The target is an ATPase from Fodinibius, or possibly one domain of it. Its site consists mostly of loops, bordered by strand residues and a stretch of helix. The binder is an 87-residue minibinder.

Target sequence: MKNIDSHFKQERSRIYDDQKHNAYRTTKKHPDPTICPVCGALYTNGRWTWEDLPEEASRVICPACRRTRDNYPAGIIELRGSFFDIHRTEIMNRVQHIKDLEISEHPLERFIRISEKKEKTTITTTGIHLARRIGDSLVKSYAGDLSYNYDDEHLIRVFWQRDL

Starting binder: NIFKILIKRKVNLNRLEIYDLVKAGKLTPEQGKERKAALEALYQRIMDEGAKTKFDSPEDAQAFQAKAEAELAKFKASLLKEAEANQ

Folding the sequences together gives this model.
């Protein structure tokens, strides 16, 4: 008779998680146009952009600003290894450059937090694509070991490590 | 260009503020039109200066960005002050 309560808790937890994740969904449709009053991004023609605010727009806090406010990432990147430690400044400059390239075409792909500790550097992102792009770029540029892990269907964990 | 994006975000937020103040009756429609034109002129000047300038270092580019953001913050403060004066 194991798991009746566990099954119901698991099912309720999944439904609750799906409802919470819907609040951060980047594919949700909004009136055209809509502005994010936090960051000034404009939703028009079915997507978020950096276009100019027209005379009148609806208001919605965009998914990226919601995730940032709530510290609820879509991506978590962990960078490790003695090669990373020695080349930290160079690699982090490249990571920032990748972020700058991404935000121009994908306004909802941003950093939330960077935590630099001796054993690892952790970066959290508002979107899955930025986290994946950073991992792919680091392995392409520096080799090392790369792995991805999707927790549920809504969070990517990216692990990159290179030792000397 | 990340600089253009960062500035445009603040310009859009200032446009939103002007709209709100006019709709609330805290600025006249004419004051709102003048402020929108001044904001556009400020944006164009910032973009033109950025395009003409060759920055010698990352610190110089960061200082230019900080100056531009401060001018946009000053614009917002001036906007709110005008709205208060109309009360």
């Amino acid at each position: 008779m194991k798991n009746i309560d566990s099954h119901f808790k698991q099912e309720r937890s999944r439904i609750y998680d799906d409802q919470k994740h819907n609040a951060y969904r980047t594919t949700k449709k909004h009136p055209d146009p809509t502005i994010c009053p936090v960051c000034g991004a404009l939703y028009t023609n079915g997507r978020w952009t950096w276009e100019d605010l027209p005379e009148e727009a609806s208001r919605v806090i965009c998914p990226a600003c919601r995730r940032t406010r709530d510290n609820y990432p879509a991506g978590i990147i962990e960078l490790r290894g003695s090669f990373f430690d020695i080349h930290r400044t160079e690699i982090m400059n490249r990571v920032q450059h990748i972020k700058d390239l991404e935000i121009s075409e994908h306004p909802l792909e941003r950093f939330i937090r960077i935590s630099e500790k001796k054993e690892k550097t952790t970066i959290t992102t508002t979107g899955i694509h930025l986290a994946r792009r950073i991992g792919d770029s680091l392995v392409k540029s520096y080799a090392g070991d790369l792995s991805y892990n999707y927790d549920d269907e809504h969070l990517i964990r990216v692990f990159w490590q290179r030792d000397l | 260009n990340i600089f253009k994006i960062l500035i445009k975000r603040k310009v859009n937020l200032n446009r939103l503020e002007i709209y709100d103040l006019v709709k609330a009756g805290k600025l006249t429609p004419e004051q709102g039109k003048e402020r929108k034109a001044a904001l556009e002129a400020l944006y164009q000047r910032i973009m033109d200066e950025g395009a003409k300038t060759k920055f010698d270092s990352p610190e110089d580019a960061q200082a230019f960005q900080a100056k531009a953001e401060a001018e946009l913050a000053k614009f917002k403060a001036s906007l709110l002050k005008e709205a208060e004066a109309n009360q």

The binder's first helix runs from target Asp100 and Ser104, past Trp50, to the Ile35–Gly40 segment and the loop spanning Glu51 to Arg59. All structures and binding outcomes here are computed, not measured. Replacements are made in the binder, and each mutant is compared with the template, the best design so far.

How does I2H/I5L/L13M/L16E fare against the starting template?

Prediction: It fares far worse, with no reliable placement on the target. Binder Leu13 originally lies against target Pro37 through Gly40, and Leu16 against Ile35, Pro37, Leu53 and Arg59. A charged glutamate may suit that largely nonpolar patch poorly, but any of the replacements could contribute.

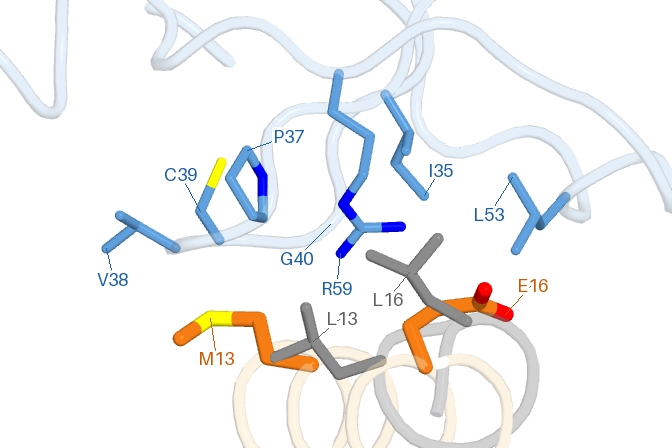
L16E and L13M near target Pro37 and Leu53, with old side chains gray, new ones orange and target residues blue. Here and below, any dashes link polar atoms that lie close in one sampled model; only those that persist from model to model count as bonds in the text.

How would binding shift with R15A/Y19F?

Prediction: It would probably not shift, and the template stays. Binder Ala15 still meets target Leu53 but gives up arginine's salt bridge to Asp52. Phe19 adds target Leu53 and Glu55 to tyrosine's contact with Glu56, while binder Lys36 loses its bridge to Glu55. These bridges may matter little, or the new packing may compensate.

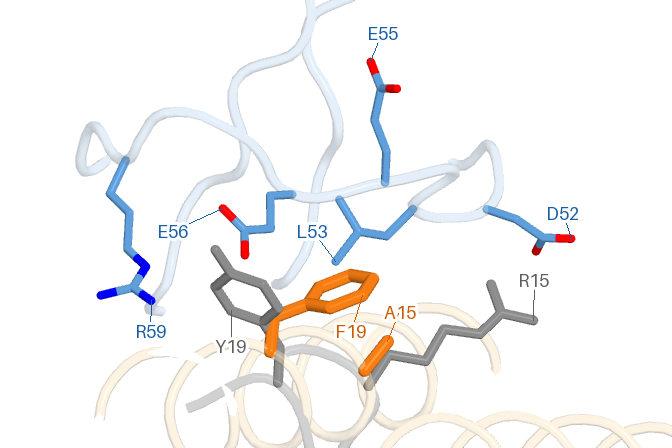
Y19F and R15A beside target Asp52, Leu53 and Glu56.

Does binding rise after I5V/R15W?

Prediction: No, it falls. Binder Val5 keeps isoleucine's contacts with target Trp50 and Ser104. Trp15 trades target Asp52 for Glu55, and binder Asn12 loses its hydrogen bond to the target's Leu53 backbone. The previous mutant tolerates losing the Asp52 bridge, so the bulky ring disturbing its neighbors is a plausible cause.

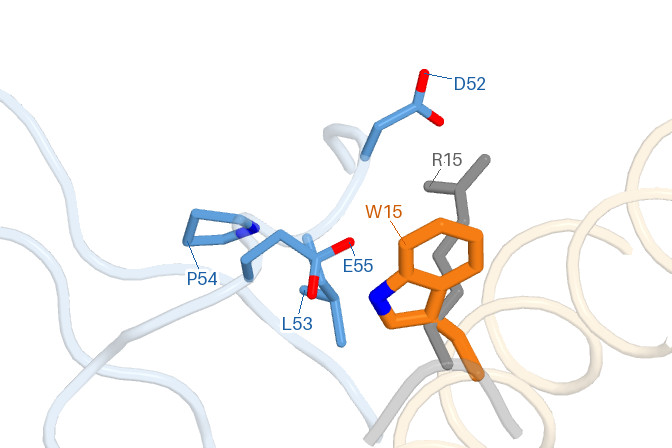
R15W beside target Asp52, Leu53 and Glu55.

Is I5E/K8E/N12L/L16F a gain, a loss or neutral for binding?

Prediction: A large loss, and the binder shifts position. Its Glu5 and Glu8 find no lasting partners, giving up target Trp50, Ser104 and the Asp52 salt bridge. Leucine cannot make the hydrogen bonds from binder Asn12 to the backbone of target Gly40, Glu51 and Leu53. Both Leu12 and Phe16 retain only target Leu53.

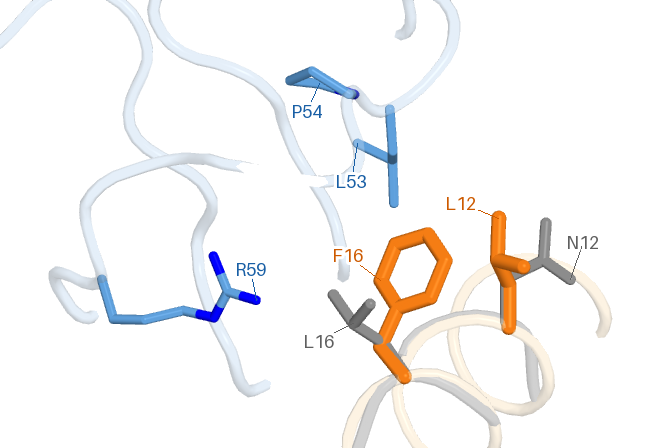
N12L and L16F near target Leu53 and Arg59, with the old binder laid onto the new pose.

Is I2M/R9V/Y19I/K36R deleterious to binding?

Prediction: No, it is advantageous, and becomes the template. Binder Met2 keeps target Asp100 and also reaches Ile103. Val9 retains target Trp50, losing arginine's hydrogen bond to the Cys39 backbone but also its like-charge approach to Arg110. Ile19 and Arg36 only graze the target. Added nonpolar contact or reduced repulsion could explain the gain.

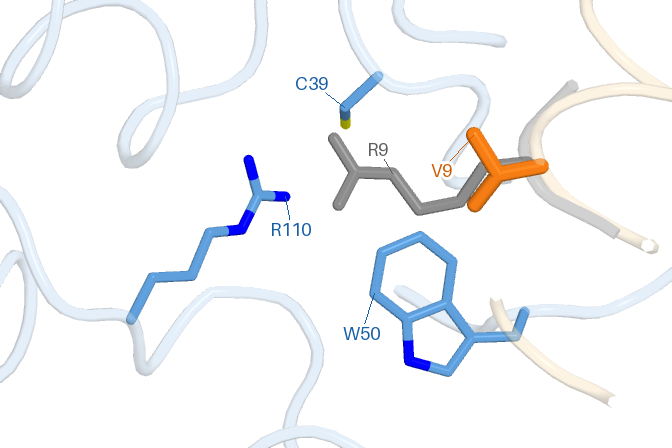
R9V near target Cys39, Trp50 and Arg110.

How does I5F/L16F/D20N/Y43R rate as a modification?

Prediction: Very harmful, most likely, and no dependable complex emerges. Aromatic rings may be too large where binder Ile5 meets target Trp50 and Leu16 meets Ile35 and Pro37. Asn20 lacks the charge that paired aspartate with target Arg59. Tyr43, on the binder's second helix, had only skimmed target Asp52.

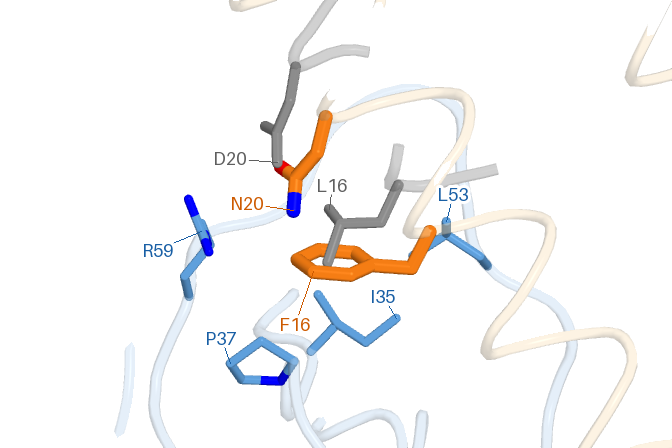
L16F and D20N near target Ile35, Pro37 and Arg59.

How does I5V/V9R/R15A/Y43Q fare against the template?

Prediction: It fares better and is carried forward. Binder Arg9 regains the hydrogen bond to the target's Cys39 backbone, despite nearby Arg110, and Asn12 recovers contact with target Gly40. Val5 keeps target Trp50 and Ser104, Ala15 drops the Asp52 bridge, and Gln43 stays peripheral. The restored bond may help, but improvements have now come with both valine and arginine at position 9.

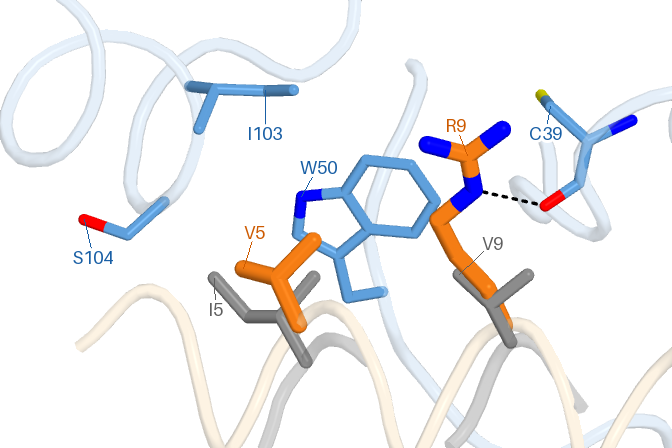
V9R and I5V near target Cys39, Trp50 and Ser104.

What would L13M/L16F/I19V/D20I do to binding?

Prediction: It would likely weaken sharply. Of leucine's partners from target Pro37 through Gly40, binder Met13 keeps only Cys39. Phe16 loses target Pro37, Val19 slips off Leu53, and Ile20 cannot form the salt bridge to Arg59. All the new side chains are hydrophobic, which suggests that hydrophobicity without the matching shape is insufficient.

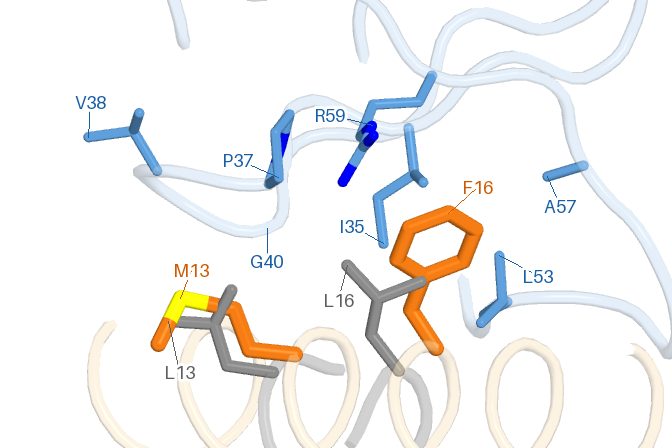
L16F and L13M near target Ile35, Pro37 and Leu53.

Does binding rise after L13M/D20S/K23M/R36V?

Prediction: No, it falls steeply, leaving the binder's position uncertain. Met23 removes a positive charge near target Arg59, but Ser20 removes the negative charge paired with it. Valine cannot supply the hydrogen bond that binder Arg36 now makes to the target's Leu53 backbone, and methionine again displaces Leu13 beside target Pro37.

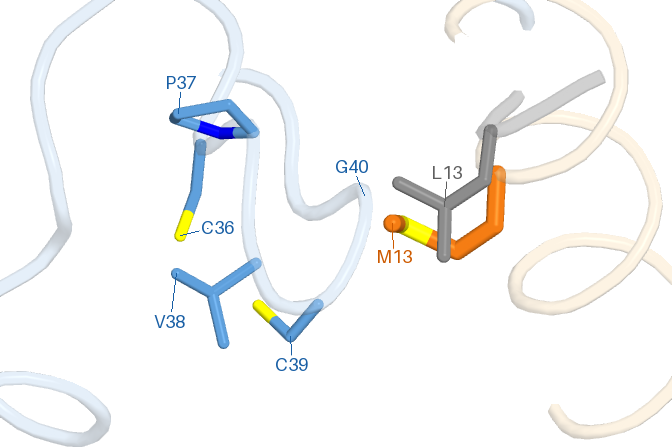
L13M beside target Cys36 through Gly40.

Would you label N1Y/L16W a gain, a loss or neutral?

Prediction: A large loss. Binder Asn1 only brushes target Ser104, and Tyr1 makes no lasting contact. Trp16 touches the same target residues as leucine, yet binder Asp20 loses its salt bridge to target Arg59. Position 16 is the likelier culprit, perhaps because the large ring crowds the site.

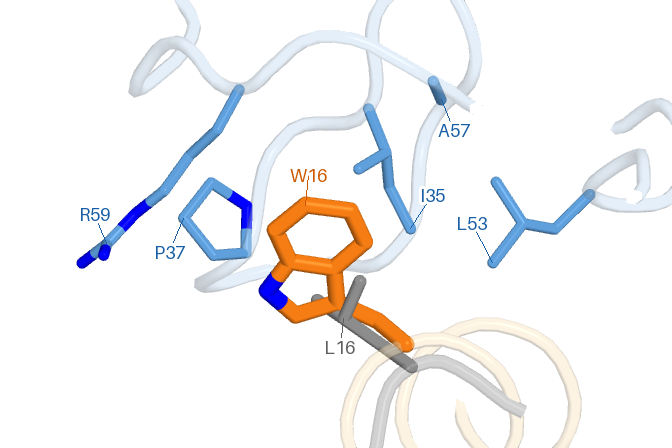
L16W among target Ile35, Pro37, Leu53 and Arg59.

Is M2Q/L13F/L16W/Q43N deleterious to binding?

Prediction: Yes, severely, and no trustworthy pose results. Polar Gln2 replaces the methionine beside target Ile103, and Asn43 shortens a side chain at the margin near target Asp52. The rings at binder positions 13 and 16, a helical turn apart, may overfill the space around target Pro37.

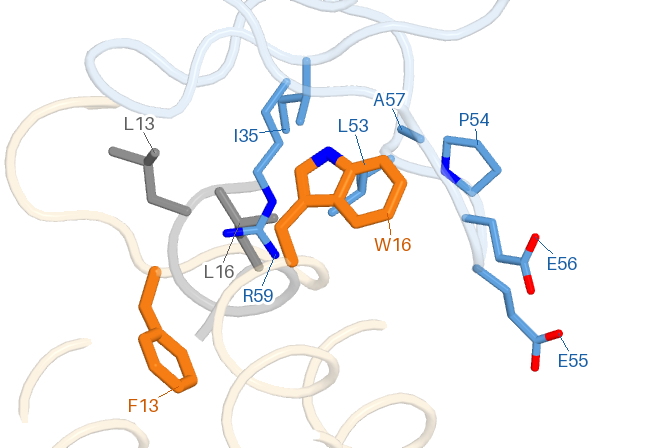
L16W and L13F near target Ile35, Leu53 and Arg59, with the mutant laid onto the template's pose.

How would you rate V5Y/R9I/N12F/D20Y?

Prediction: Very harmful, most likely, with no settled docking position. Isoleucine and phenylalanine cannot reproduce the hydrogen bonds from binder Arg9 and Asn12 to the target backbone. Tyrosines add bulk beside target Trp50 and remove the charge facing Arg59. Valine was tolerated at position 9, so the other replacements are more suspect.

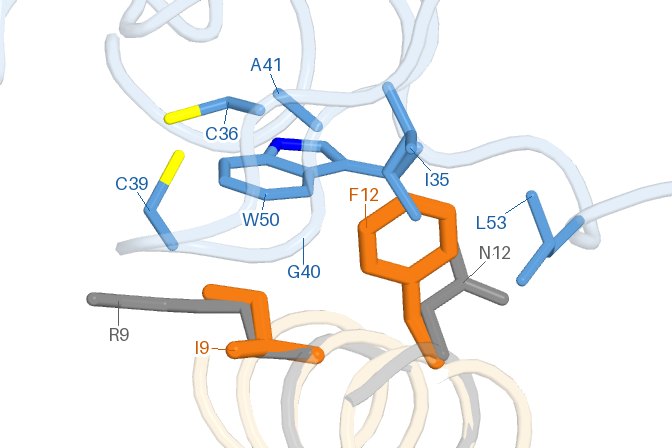
N12F and R9I near target Cys39, Gly40 and Trp50, with the mutant laid onto the template's pose.

How does K8E/L13I/I19L/D20E compare with the template?

Prediction: It fares far worse. Binder Lys8 lies along target Trp50 and pairs with Asp52, whereas Glu8 holds neither, possibly repelled by the acidic loop. Ile13 gains target Leu53 but loses Val38 and Cys39, and Leu19 moves from Leu53 to Glu55. Glu20 preserves the bridge to target Arg59, which does not rescue this mutant.

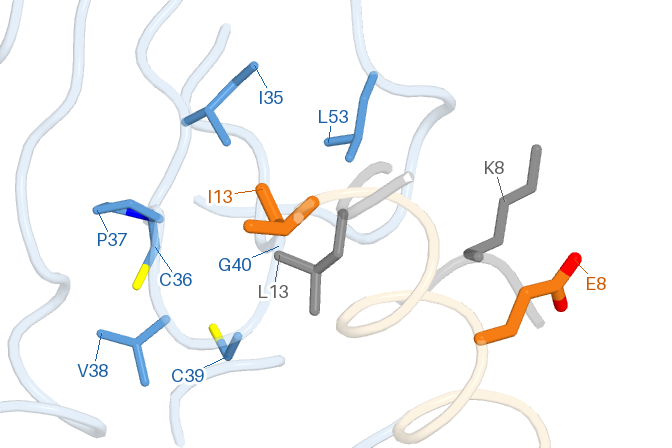
L13I and K8E, with target Ile35 through Gly40 and Leu53.

How would binding shift with K8L/E40K?

Prediction: It would probably strengthen, making this the new template. Binder Leu8 gives up the salt bridge but rests against target Trp50, Glu51 and Asp52, so nonpolar packing seems an adequate substitute. Position 40 has no lasting contact before or after, though lysine could suit the acidic loop from a distance. Binder Arg36 gains a hydrogen bond to the target's Pro54 backbone, while Leu13 loses target Cys39 and Gly40. Neither replacement can be credited alone.

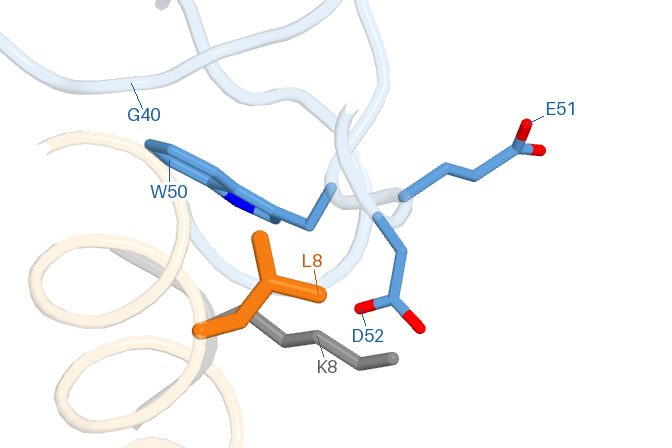
K8L beside target Trp50, Glu51 and Asp52.

Does binding rise after V5Y/R9Y/N12Y/D20T?

Prediction: No, it falls greatly, and the complex cannot be placed with confidence. Tyrosines at binder positions 5, 9 and 12 probably crowd the face that meets target Trp50 and Gly40, and replace the side chains that hydrogen-bond to the backbone there. Thr20 also forfeits the charge pairing with target Arg59.

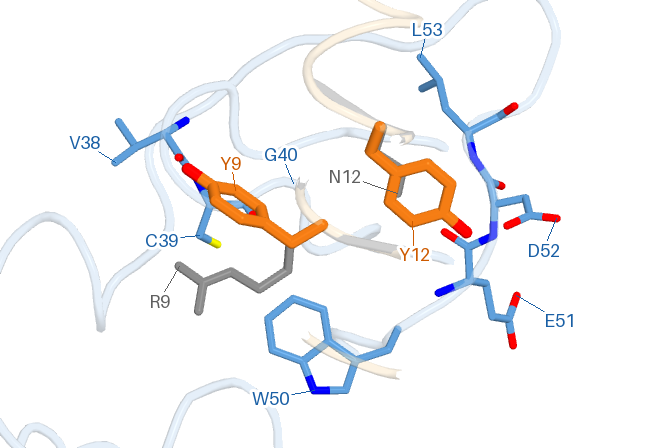
N12Y and R9Y near target Cys39, Gly40 and Trp50, with the mutant laid onto the template's pose.

Is M2F/R9E/N12A/R36K a gain, a loss or neutral?

Prediction: A large loss, with the binder displaced. Its Glu9 turns the like-charge approach to target Arg110 into a salt bridge, and Lys36 pairs with target Glu55. However, the backbone hydrogen bonds from binder positions 9, 12 and 36 all disappear, Phe2 loses target Ile103, and Val5 leaves Trp50. The new charge pairs apparently cannot make up for these losses.

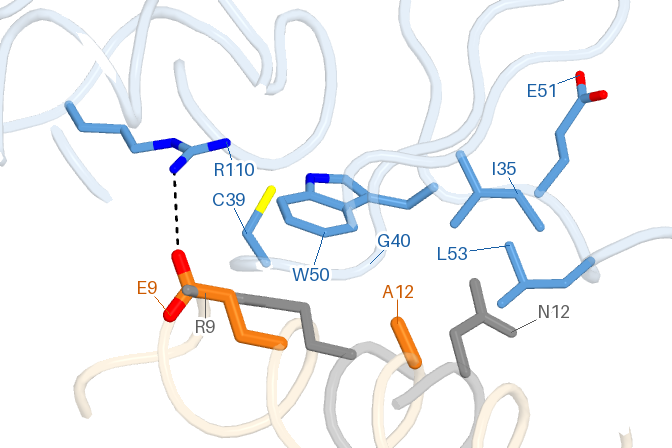
N12A and R9E near target Gly40, Trp50 and Arg110.

Is R9K/L13E/L16Y/I19V deleterious to binding?

Prediction: Yes, strongly, and no credible pose is found. Binder Lys9 keeps the charge but lacks arginine's hydrogen-bonding shape, while Val19 trims a marginal side chain. Glu13 would put a charge against target Pro37 and Val38, and Tyr16 a ring against Ile35 and Leu53. Losing both leucines is a plausible cause.

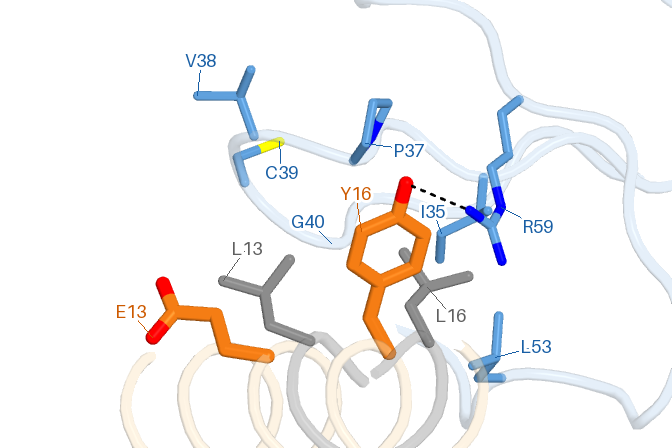
L16Y and L13E near target Ile35, Pro37, Val38 and Leu53.

The best design is the template established by K8L/E40K. It carries I2M/I5V/K8L/R15A/Y19I/K36R/E40K/Y43Q and is predicted to bind far better than the start, with a confidently modelled interface.

Final binder: NMFKVLILRKVNLNALEIIDLVKAGKLTPEQGKERRAALKALQQRIMDEGAKTKFDSPEDAQAFQAKAEAELAKFKASLLKEAEANQ

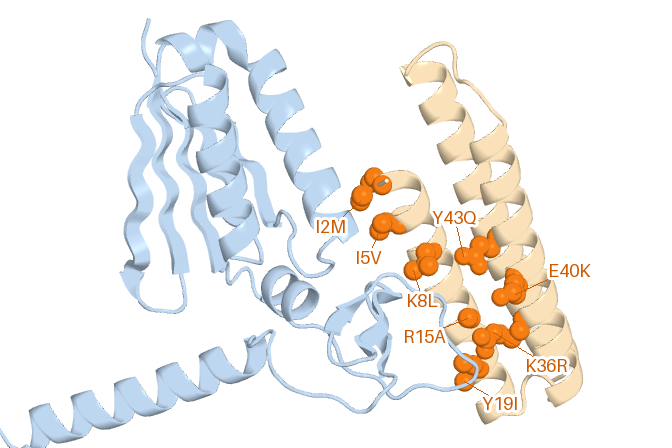
The whole final complex, with the target pale blue, the binder pale orange and side chains that differ from the start as orange spheres.

The predictions favor a binder whose first helix keeps Asn12, hydrogen-bonded to the backbone of target Gly40, Glu51 and Leu53, along with Leu13 and Leu16 around target Pro37 and Asp20 opposite target Arg59. Every mutant altering these positions fares far worse, although each carries other replacements too.

Toward the helix's start, the predictions favor nonaromatic hydrophobic side chains: binder Met2 against target Ile103, and Val5 and Leu8 against Trp50. Binder Arg9 and, from the second helix, Arg36 add hydrogen bonds to the target backbone, while Gln43 bonds to target Asp52. Binder positions 15 and 19 are more forgiving, accepting alanine and isoleucine respectively.

The choices to avoid are aromatic rings at binder positions 5, 12, 13 and 16, glutamate at 5, 8, 13 and 16, and new salt bridges that come at the expense of backbone hydrogen bonds. In these predictions, close fit appears to count for more than extra bulk or extra charge pairs.